Side-chain replacements in a nanobody against an anti-anti-sigma factor

The target was an anti-anti-sigma regulatory factor from the bacterium Rhizomicrobium, possibly a single domain of the full protein.

Target sequence: MDEQVTLPPVADLTEAGPLKDRFLQAISSGTSLTVDASAVQRVSSPCLQVLVAGKQSFAKAGGASLTITDPSEAFRETASVLGLLDALELGK

The binder was a nanobody (VHH) of 120 residues, with the starting sequence: QVQLQESGGGLVQAGGSLRLSCAASGSISSIDIMGWYRQAPGKQRELVAHSLSNGITHYADSVKGRFTISRDNAKNTVYLQMNSLKPEDTAVYYCNAFILGPNFSLNVYWGQGTQVTVSS

The site was a helical surface of the target, spanning Ala16 to Ser29 and Val50 to Ala61. It mixed nonpolar residues, including Leu19, Phe23, Leu24 and Ile27, with serines, glutamines and lysines. The nanobody's CDR1 and CDR2 loops met the area around target Leu24 and Ser28, while CDR3 reached across both helical stretches. Numbering is sequential along each chain and follows no antibody scheme.

All structures and binding effects described here were computed, not measured. Each step made replacements in the nanobody and was compared with the reference, the best design up to that point.

Step 1. Histidine 58 to phenylalanine in CDR2 was combined with asparagine 103 to serine in CDR3, and predicted binding was much weaker. His58 had hydrogen-bonded to target Ser28 and rested against Ser28 and Ser29, while Asn103 only grazed target Ala53. Phenylalanine has no side-chain group for such a bond, but the variant gave no reliable pose, so the cause remained open.

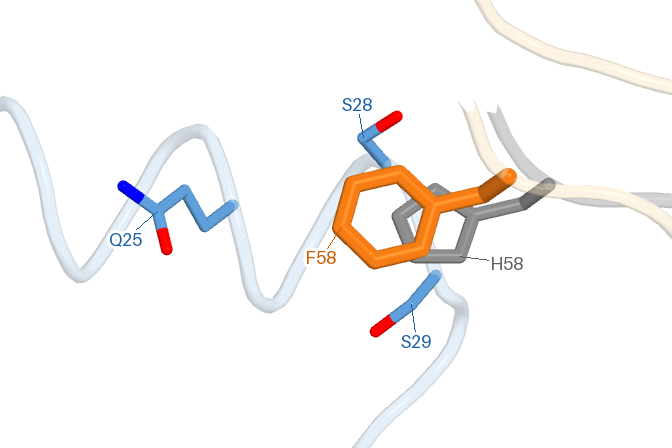
Histidine 58 to phenylalanine near target Gln25, Ser28 and Ser29, with the old side chain gray, the new one orange and target residues blue. Dashes in these pictures mark polar contacts in a single prediction; the discussion ignores those that don't recur across predictions.

Step 2. Histidine 58 to phenylalanine, paired with valine 108 to isoleucine in CDR3, reduced predicted binding. Phe58 still lay against target Ser28 and Ser29, without the hydrogen bond, and Ile108 touched target Lys60 as valine had. The missing bond was the visible difference, although that did not establish it as the cause.

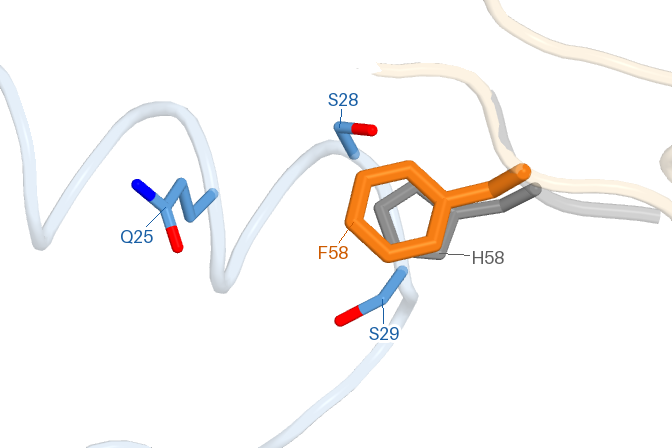
Histidine 58 to phenylalanine beside target Gln25, Ser28 and Ser29.

Step 3. Histidine 50 to leucine in CDR2 and leucine 100 to tyrosine in CDR3 were together predicted to be very harmful. His50 had hydrogen-bonded to the backbone of target Ser28, which a leucine side chain cannot do. Leu100 had nestled against target Lys20, Phe23 and Leu24, where a rigid ring may have fitted poorly. No dependable pose emerged to support either explanation.

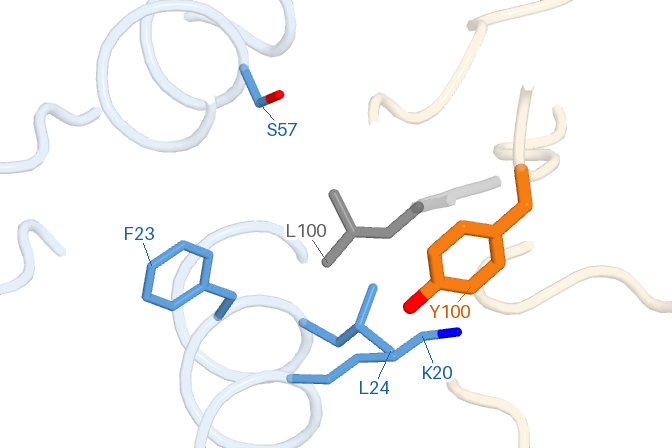
Leucine 100 to tyrosine, overlaid on the reference pose, with target Lys20, Phe23, Leu24 and Ser57.

Step 4. With leucine 100 to valine and phenylalanine 104 to tyrosine, both in CDR3, predicted binding was greatly reduced. Phe104 had occupied a largely nonpolar patch formed by target Leu19, Lys20, Phe23 and Val50. Tyrosine may have placed its hydroxyl there without a partner, while the shorter valine may have underfilled the neighboring space. The complex could not be modelled with confidence.

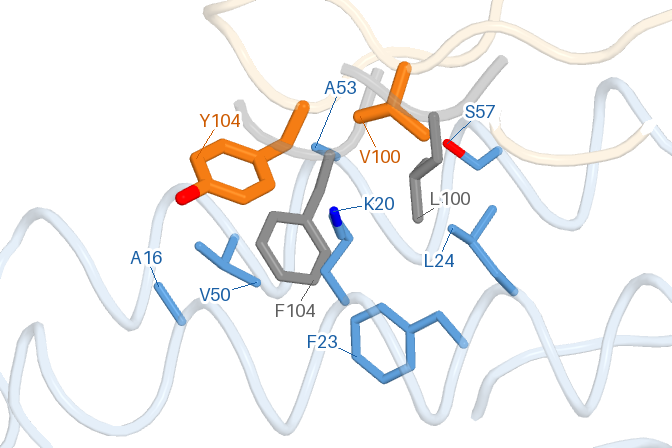
Phenylalanine 104 to tyrosine and leucine 100 to valine among target Lys20, Phe23, Leu24 and Val50.

Step 5. Isoleucine 56 to serine in CDR2, together with leucine 100 to valine, left predicted binding far weaker. Ile56 had only brushed target Gln25, whereas Leu100 had packed well and hydrogen-bonded through its backbone to target Lys20. The pose was again uncertain. Valine's recurrence cast suspicion on a short, beta-branched side chain at 100, without isolating its effect.

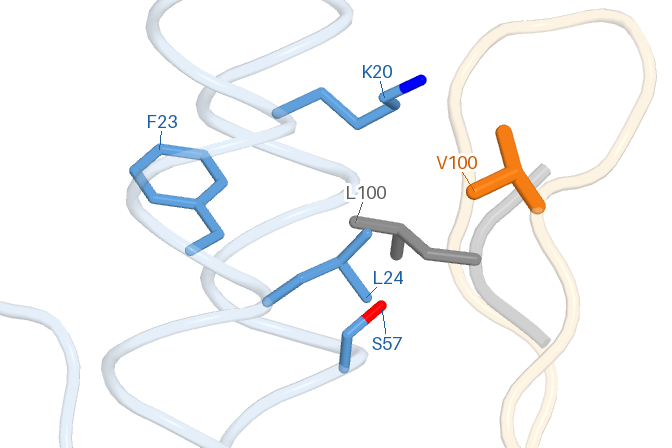
Leucine 100 to valine near target Lys20, Phe23, Leu24 and Ser57.

Step 6. Leucine 100 to methionine and asparagine 103 to serine improved predicted binding. Met100 kept the backbone bond to target Lys20 and the packing against Lys20, Phe23 and Leu24, while Ser103 lightly touched target Val50 and Ala53. Flexible, unbranched methionine may have settled better into this surface, but the contacts changed too little to explain the gain. Both replacements were carried into the new reference.

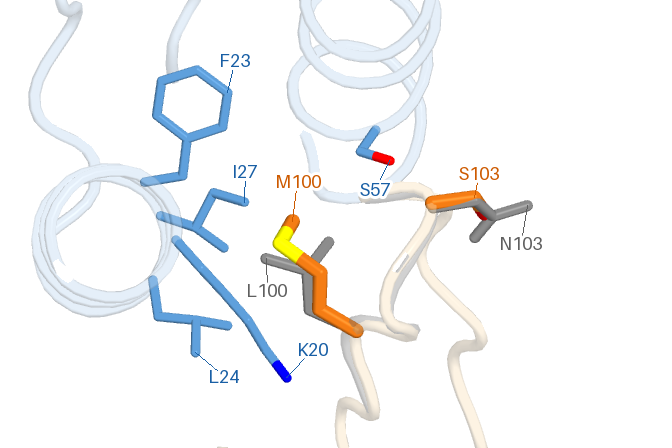
Leucine 100 to methionine and asparagine 103 to serine, with target Lys20, Phe23, Leu24 and Ile27.

Step 7. Serine 105 to lysine and leucine 106 to isoleucine, both in CDR3, sharply reduced predicted binding. Ser105 had skimmed target Ala53 and Ser57. Leu106 had lain against target Ser57 and Ala61, with backbone hydrogen bonds to Ser57 and Lys60. Branching nearer the backbone might have disturbed those bonds, or the new charge might have been repelled by target Lys60, but no trustworthy pose was obtained.

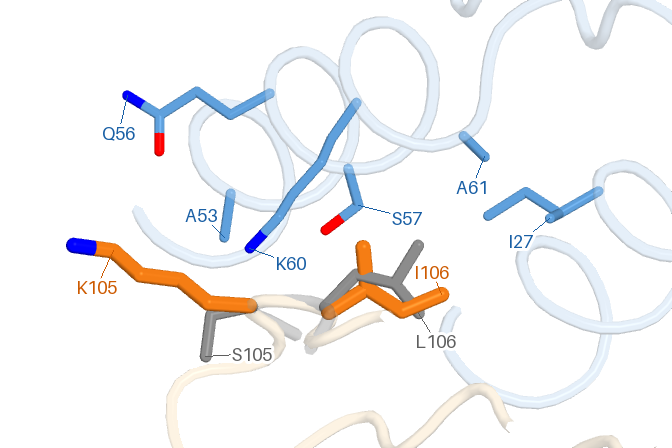
Leucine 106 to isoleucine and serine 105 to lysine near target Ala53, Ser57, Lys60 and Ala61.

Step 8. The pairing of isoleucine 33 to leucine in CDR1 with proline 102 to arginine in CDR3 was predicted to be strongly harmful. Ile33 had sat against target Leu24 and Ser28, and Pro102 had no persistent contact. Proline restricts the backbone, so it may have mattered by shaping the loop. Without a reliable pose, this could not be separated from a poorer fit at 33.

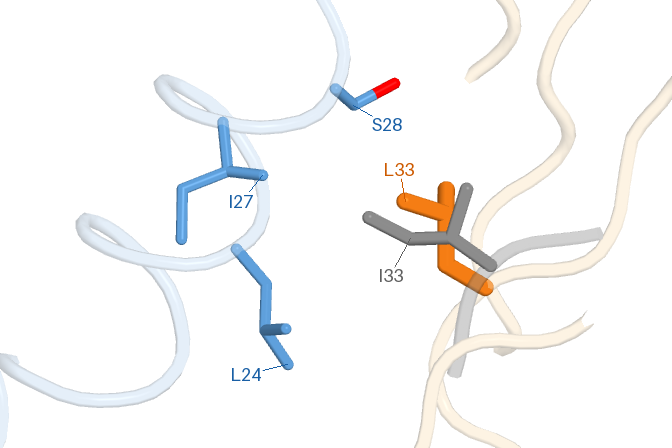
Isoleucine 33 to leucine beside target Leu24, Ile27 and Ser28.

Step 9. Predicted binding was much weaker after aspartate 32 to tryptophan in CDR1 and proline 102 to leucine. Asp32 touched target Leu24 in the reference and had formed a salt bridge with target Lys20 in the starting design. Tryptophan removed that charge and added bulk, and the loop again lost its proline. Either could have contributed, and the binder's placement was unresolved.

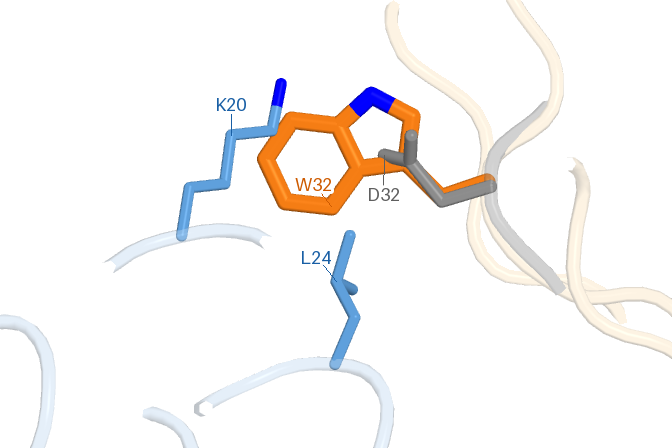
Aspartate 32 to tryptophan, overlaid on the reference pose, near target Lys20 and Leu24.

Step 10. Isoleucine 33 to phenylalanine with leucine 106 to asparagine greatly reduced predicted binding. The ring may have been the wrong shape for Ile33's place against target Leu24 and Ser28, and asparagine offered a polar group where Leu106 had covered target Ala61. Both ideas remained conjecture, since the model found no convincing pose.

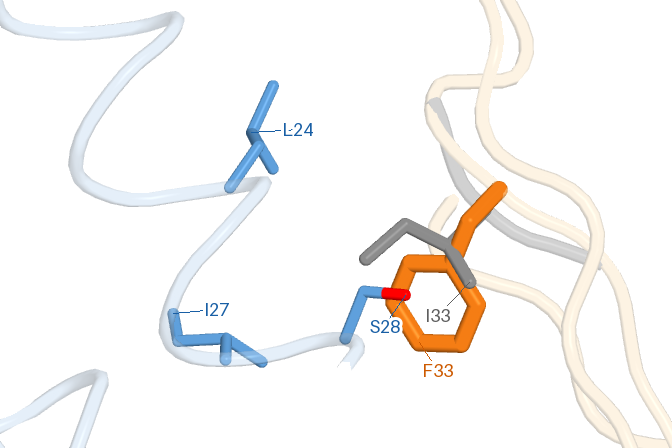
Isoleucine 33 to phenylalanine, overlaid on the reference pose, with target Leu24, Ile27 and Ser28.

Step 11. Phenylalanine 104 to glycine and serine 105 to aspartate made predicted binding far weaker. Gly104 kept the backbone bond to target Ser57, but the ring's packing against target Leu19, Lys20, Phe23 and Val50 vanished. Asp105 touched the target as lightly as serine had. Elsewhere, Met100 lost its bond to target Lys20, and Ile56 its packing against target Gln25. The emptied nonpolar patch was the likeliest cause.

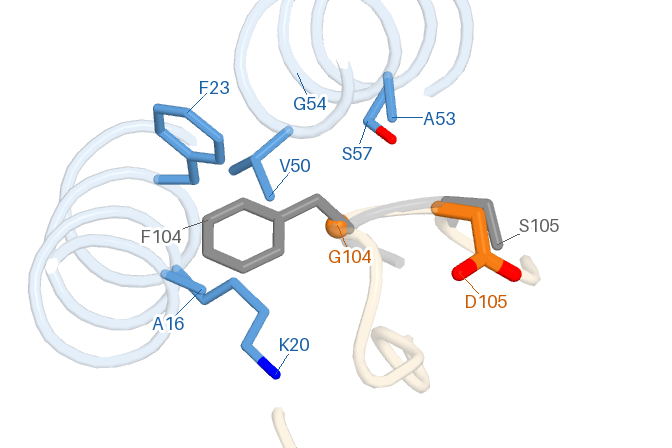
Phenylalanine 104 to glycine and serine 105 to aspartate, with target Lys20, Phe23, Val50, Ala53 and Ser57.

Step 12. Aspartate 32 to serine and phenylalanine 104 to proline were predicted to be very harmful as a pair. Serine removed the negative charge from the residue beside target Leu24. Proline lacks both the aromatic ring that had covered target Phe23 and Val50 and a backbone NH for hydrogen bonding. These were plausible costs, though no credible pose was available to show them.

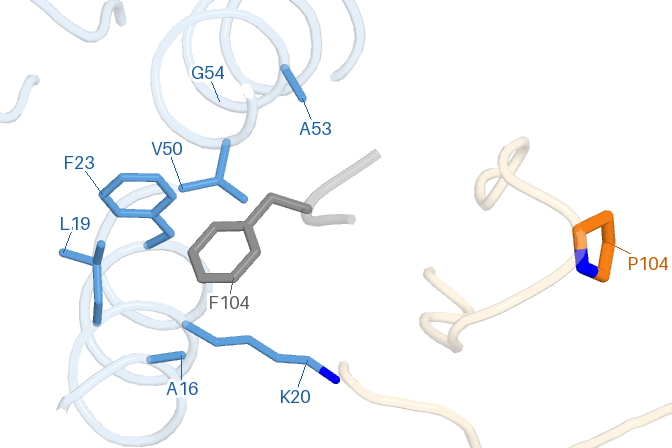
Phenylalanine 104 to proline, overlaid on the reference pose, among target Leu19, Lys20, Phe23 and Val50.

Step 13. After isoleucine 33 to arginine and phenylalanine 104 to tryptophan, predicted binding was severely reduced. Arginine brought a charge to the position facing target Leu24, and tryptophan may have been too large for the patch around target Phe23 and Val50. The pose was unreliable, leaving each replacement's share unknown.

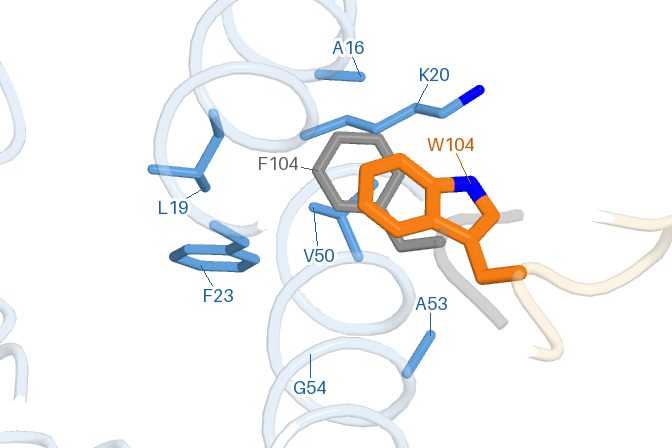
Phenylalanine 104 to tryptophan near target Leu19, Lys20, Phe23 and Val50.

Step 14. Phenylalanine 104 to arginine and leucine 106 to glutamate gave much weaker predicted binding. The binder shifted, leaving Arg104 just brushing target Gln56 and Glu106 just reaching target Lys60. Binder Asp32 gained a salt bridge to target Lys20, His50 a hydrogen bond to target Ser28, and Leu52 packing against target Leu24. However, His58 lost its packing on target Ser28, Met100 its bond to Lys20, and Val108 its contact with Lys60. The gains apparently could not make up for the lost CDR3 anchors.

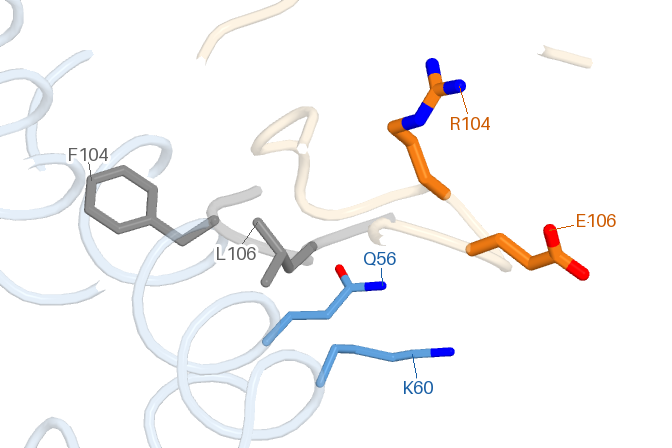
Phenylalanine 104 to arginine and leucine 106 to glutamate near target Gln56 and Lys60, with the reference binder overlaid on the variant's pose.

Step 15. Serine 105 to leucine and asparagine 107 to aspartate, both in CDR3, made predicted binding stronger. Leu105 packed against target Ala53, which serine had only skimmed, suggesting a useful extension of the nonpolar interface. Asp107, like asparagine, only grazed target Lys60, although their opposite charges may have helped. Neither replacement was tested alone, and both were carried into the new reference.

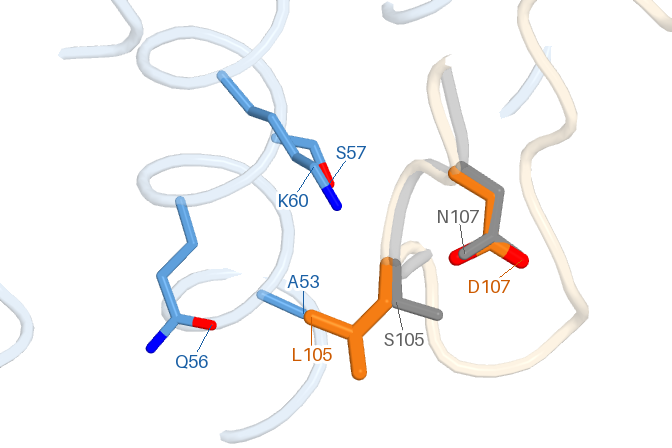
Serine 105 to leucine and asparagine 107 to aspartate, with target Ala53, Gln56, Ser57 and Lys60.

Step 16. Histidine 58 to phenylalanine with valine 108 to isoleucine left predicted binding essentially unchanged. Phe58 lost touch with target Ser28 but stayed against Ser29. Ile108 reached target Ala61 as well as Lys60, and binder Leu106 gained contact with target Ile27. This extra packing may have offset the loss, unlike in step 2, where the same pair was made on a different background. The reference was retained.

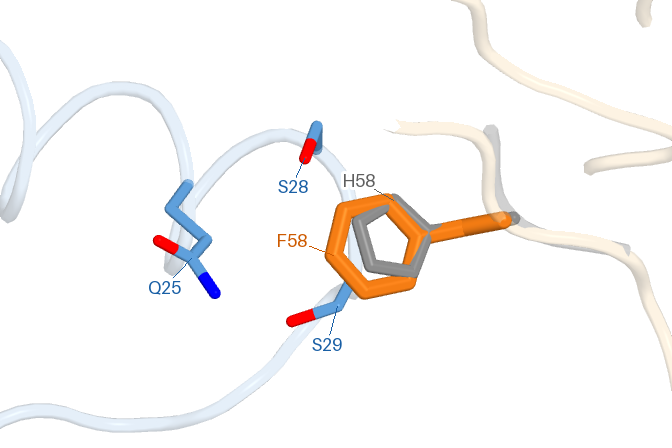
Histidine 58 to phenylalanine with target Gln25, Ser28 and Ser29.

Step 17. Histidine 58 to phenylalanine and glycine 101 to aspartate in CDR3 reduced predicted binding steeply. Phe58 again rested only on target Ser29, and Asp101 lost glycine's faint contact with target Lys20. Binder Leu105 gained packing against target Gln56, but Met100 lost its bond to Lys20 and Phe104 its contact with target Leu19. Losses on both sides of 101 suggested that the loop relied on glycine's backbone freedom.

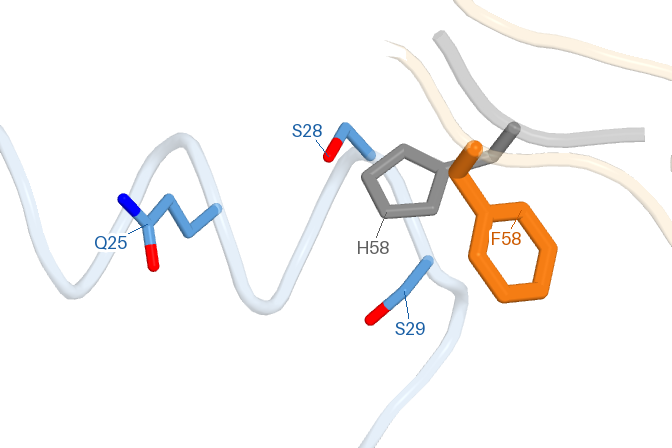
Histidine 58 to phenylalanine next to target Gln25, Ser28 and Ser29.

Step 18. Histidine 58 to phenylalanine combined with phenylalanine 98 to arginine in CDR3 was predicted to be highly harmful. Phe58 lay against target Ser28 and Ser29 without a hydrogen bond. Phe98 had covered target Ile27 and Ala61, which Arg98 scarcely reached, although binder Leu105 gained contact with target Gln56. Trading a nonpolar ring for a charge over these nonpolar residues was probably the main cost.

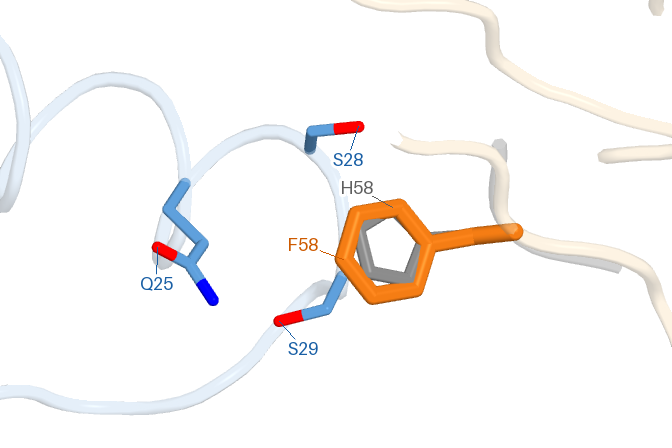
Histidine 58 to phenylalanine alongside target Gln25, Ser28 and Ser29.

Step 19. With isoleucine 56 to asparagine and histidine 58 to phenylalanine, predicted binding was about the same. Asn56 hydrogen-bonded to target Gln25, which isoleucine had only brushed, while Phe58 gave up target Ser28 and kept Ser29. One polar contact may have compensated for the other. The reference stayed in place.

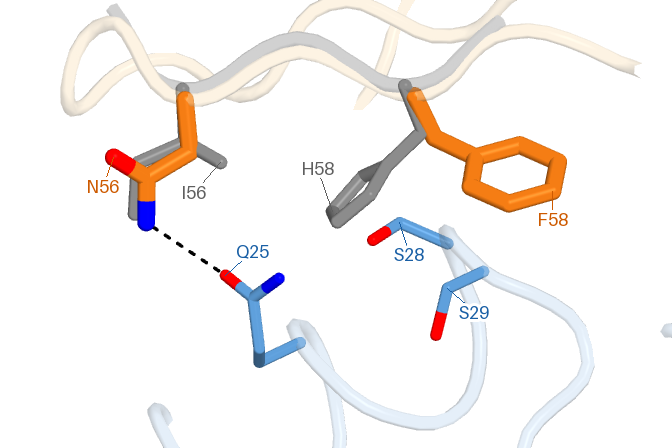
Histidine 58 to phenylalanine and isoleucine 56 to asparagine near target Gln25, Ser28 and Ser29.

The best design overall came from step 15. It carried leucine 100 to methionine, asparagine 103 to serine, serine 105 to leucine and asparagine 107 to aspartate, all in CDR3. Its interface was modelled with confidence, and its predicted binding was stronger than that of the starting design.

Final sequence: QVQLQESGGGLVQAGGSLRLSCAASGSISSIDIMGWYRQAPGKQRELVAHSLSNGITHYADSVKGRFTISRDNAKNTVYLQMNSLKPEDTAVYYCNAFIMGPSFLLDVYWGQGTQVTVSS

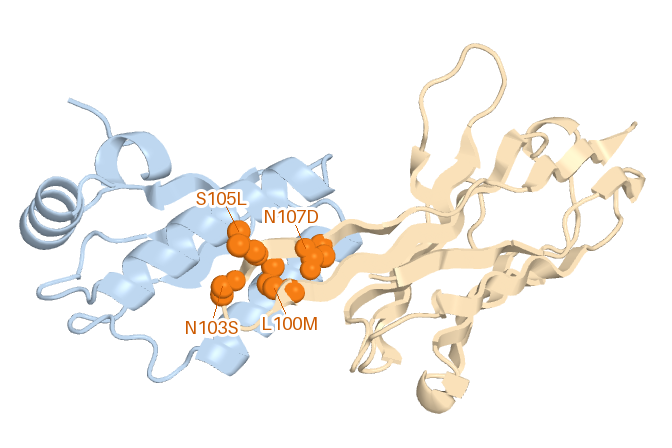
The whole final complex, with the target pale blue, the binder pale orange and the side chains that differ from the start shown as orange spheres.

Because replacements always came in pairs, the preferences of single positions remained inferences. The predictions favored a nonpolar CDR3 surface: Phe104 against target Leu19, Lys20, Phe23 and Val50, flexible Met100 against Phe23 and Leu24, Phe98 over Ile27 and Ala61, and leucines at 105 and 106 against Ala53 and Ala61. Backbone hydrogen bonds from binder positions 100, 104 and 106 to target Lys20, Ser57 and Lys60 held this surface in place, probably helped by binder Gly101 and Pro102. Small Ser103 and acidic Asp107 suited the loop's margins.

Around target Leu24 and Ser28, the predictions favored keeping binder Asp32, nonpolar Ile33, and hydrogen-bonding histidines at 50 and 58. Phenylalanine at 58 was tolerated only when accompanied by new contacts, and never in an improved design. They argued against valine or tyrosine at binder position 100, charges at 33, 98 or 106, and the loss of glycine 101 or proline 102. Most consistently, they favored leaving Phe104 alone, since every variant that changed it had much weaker predicted binding.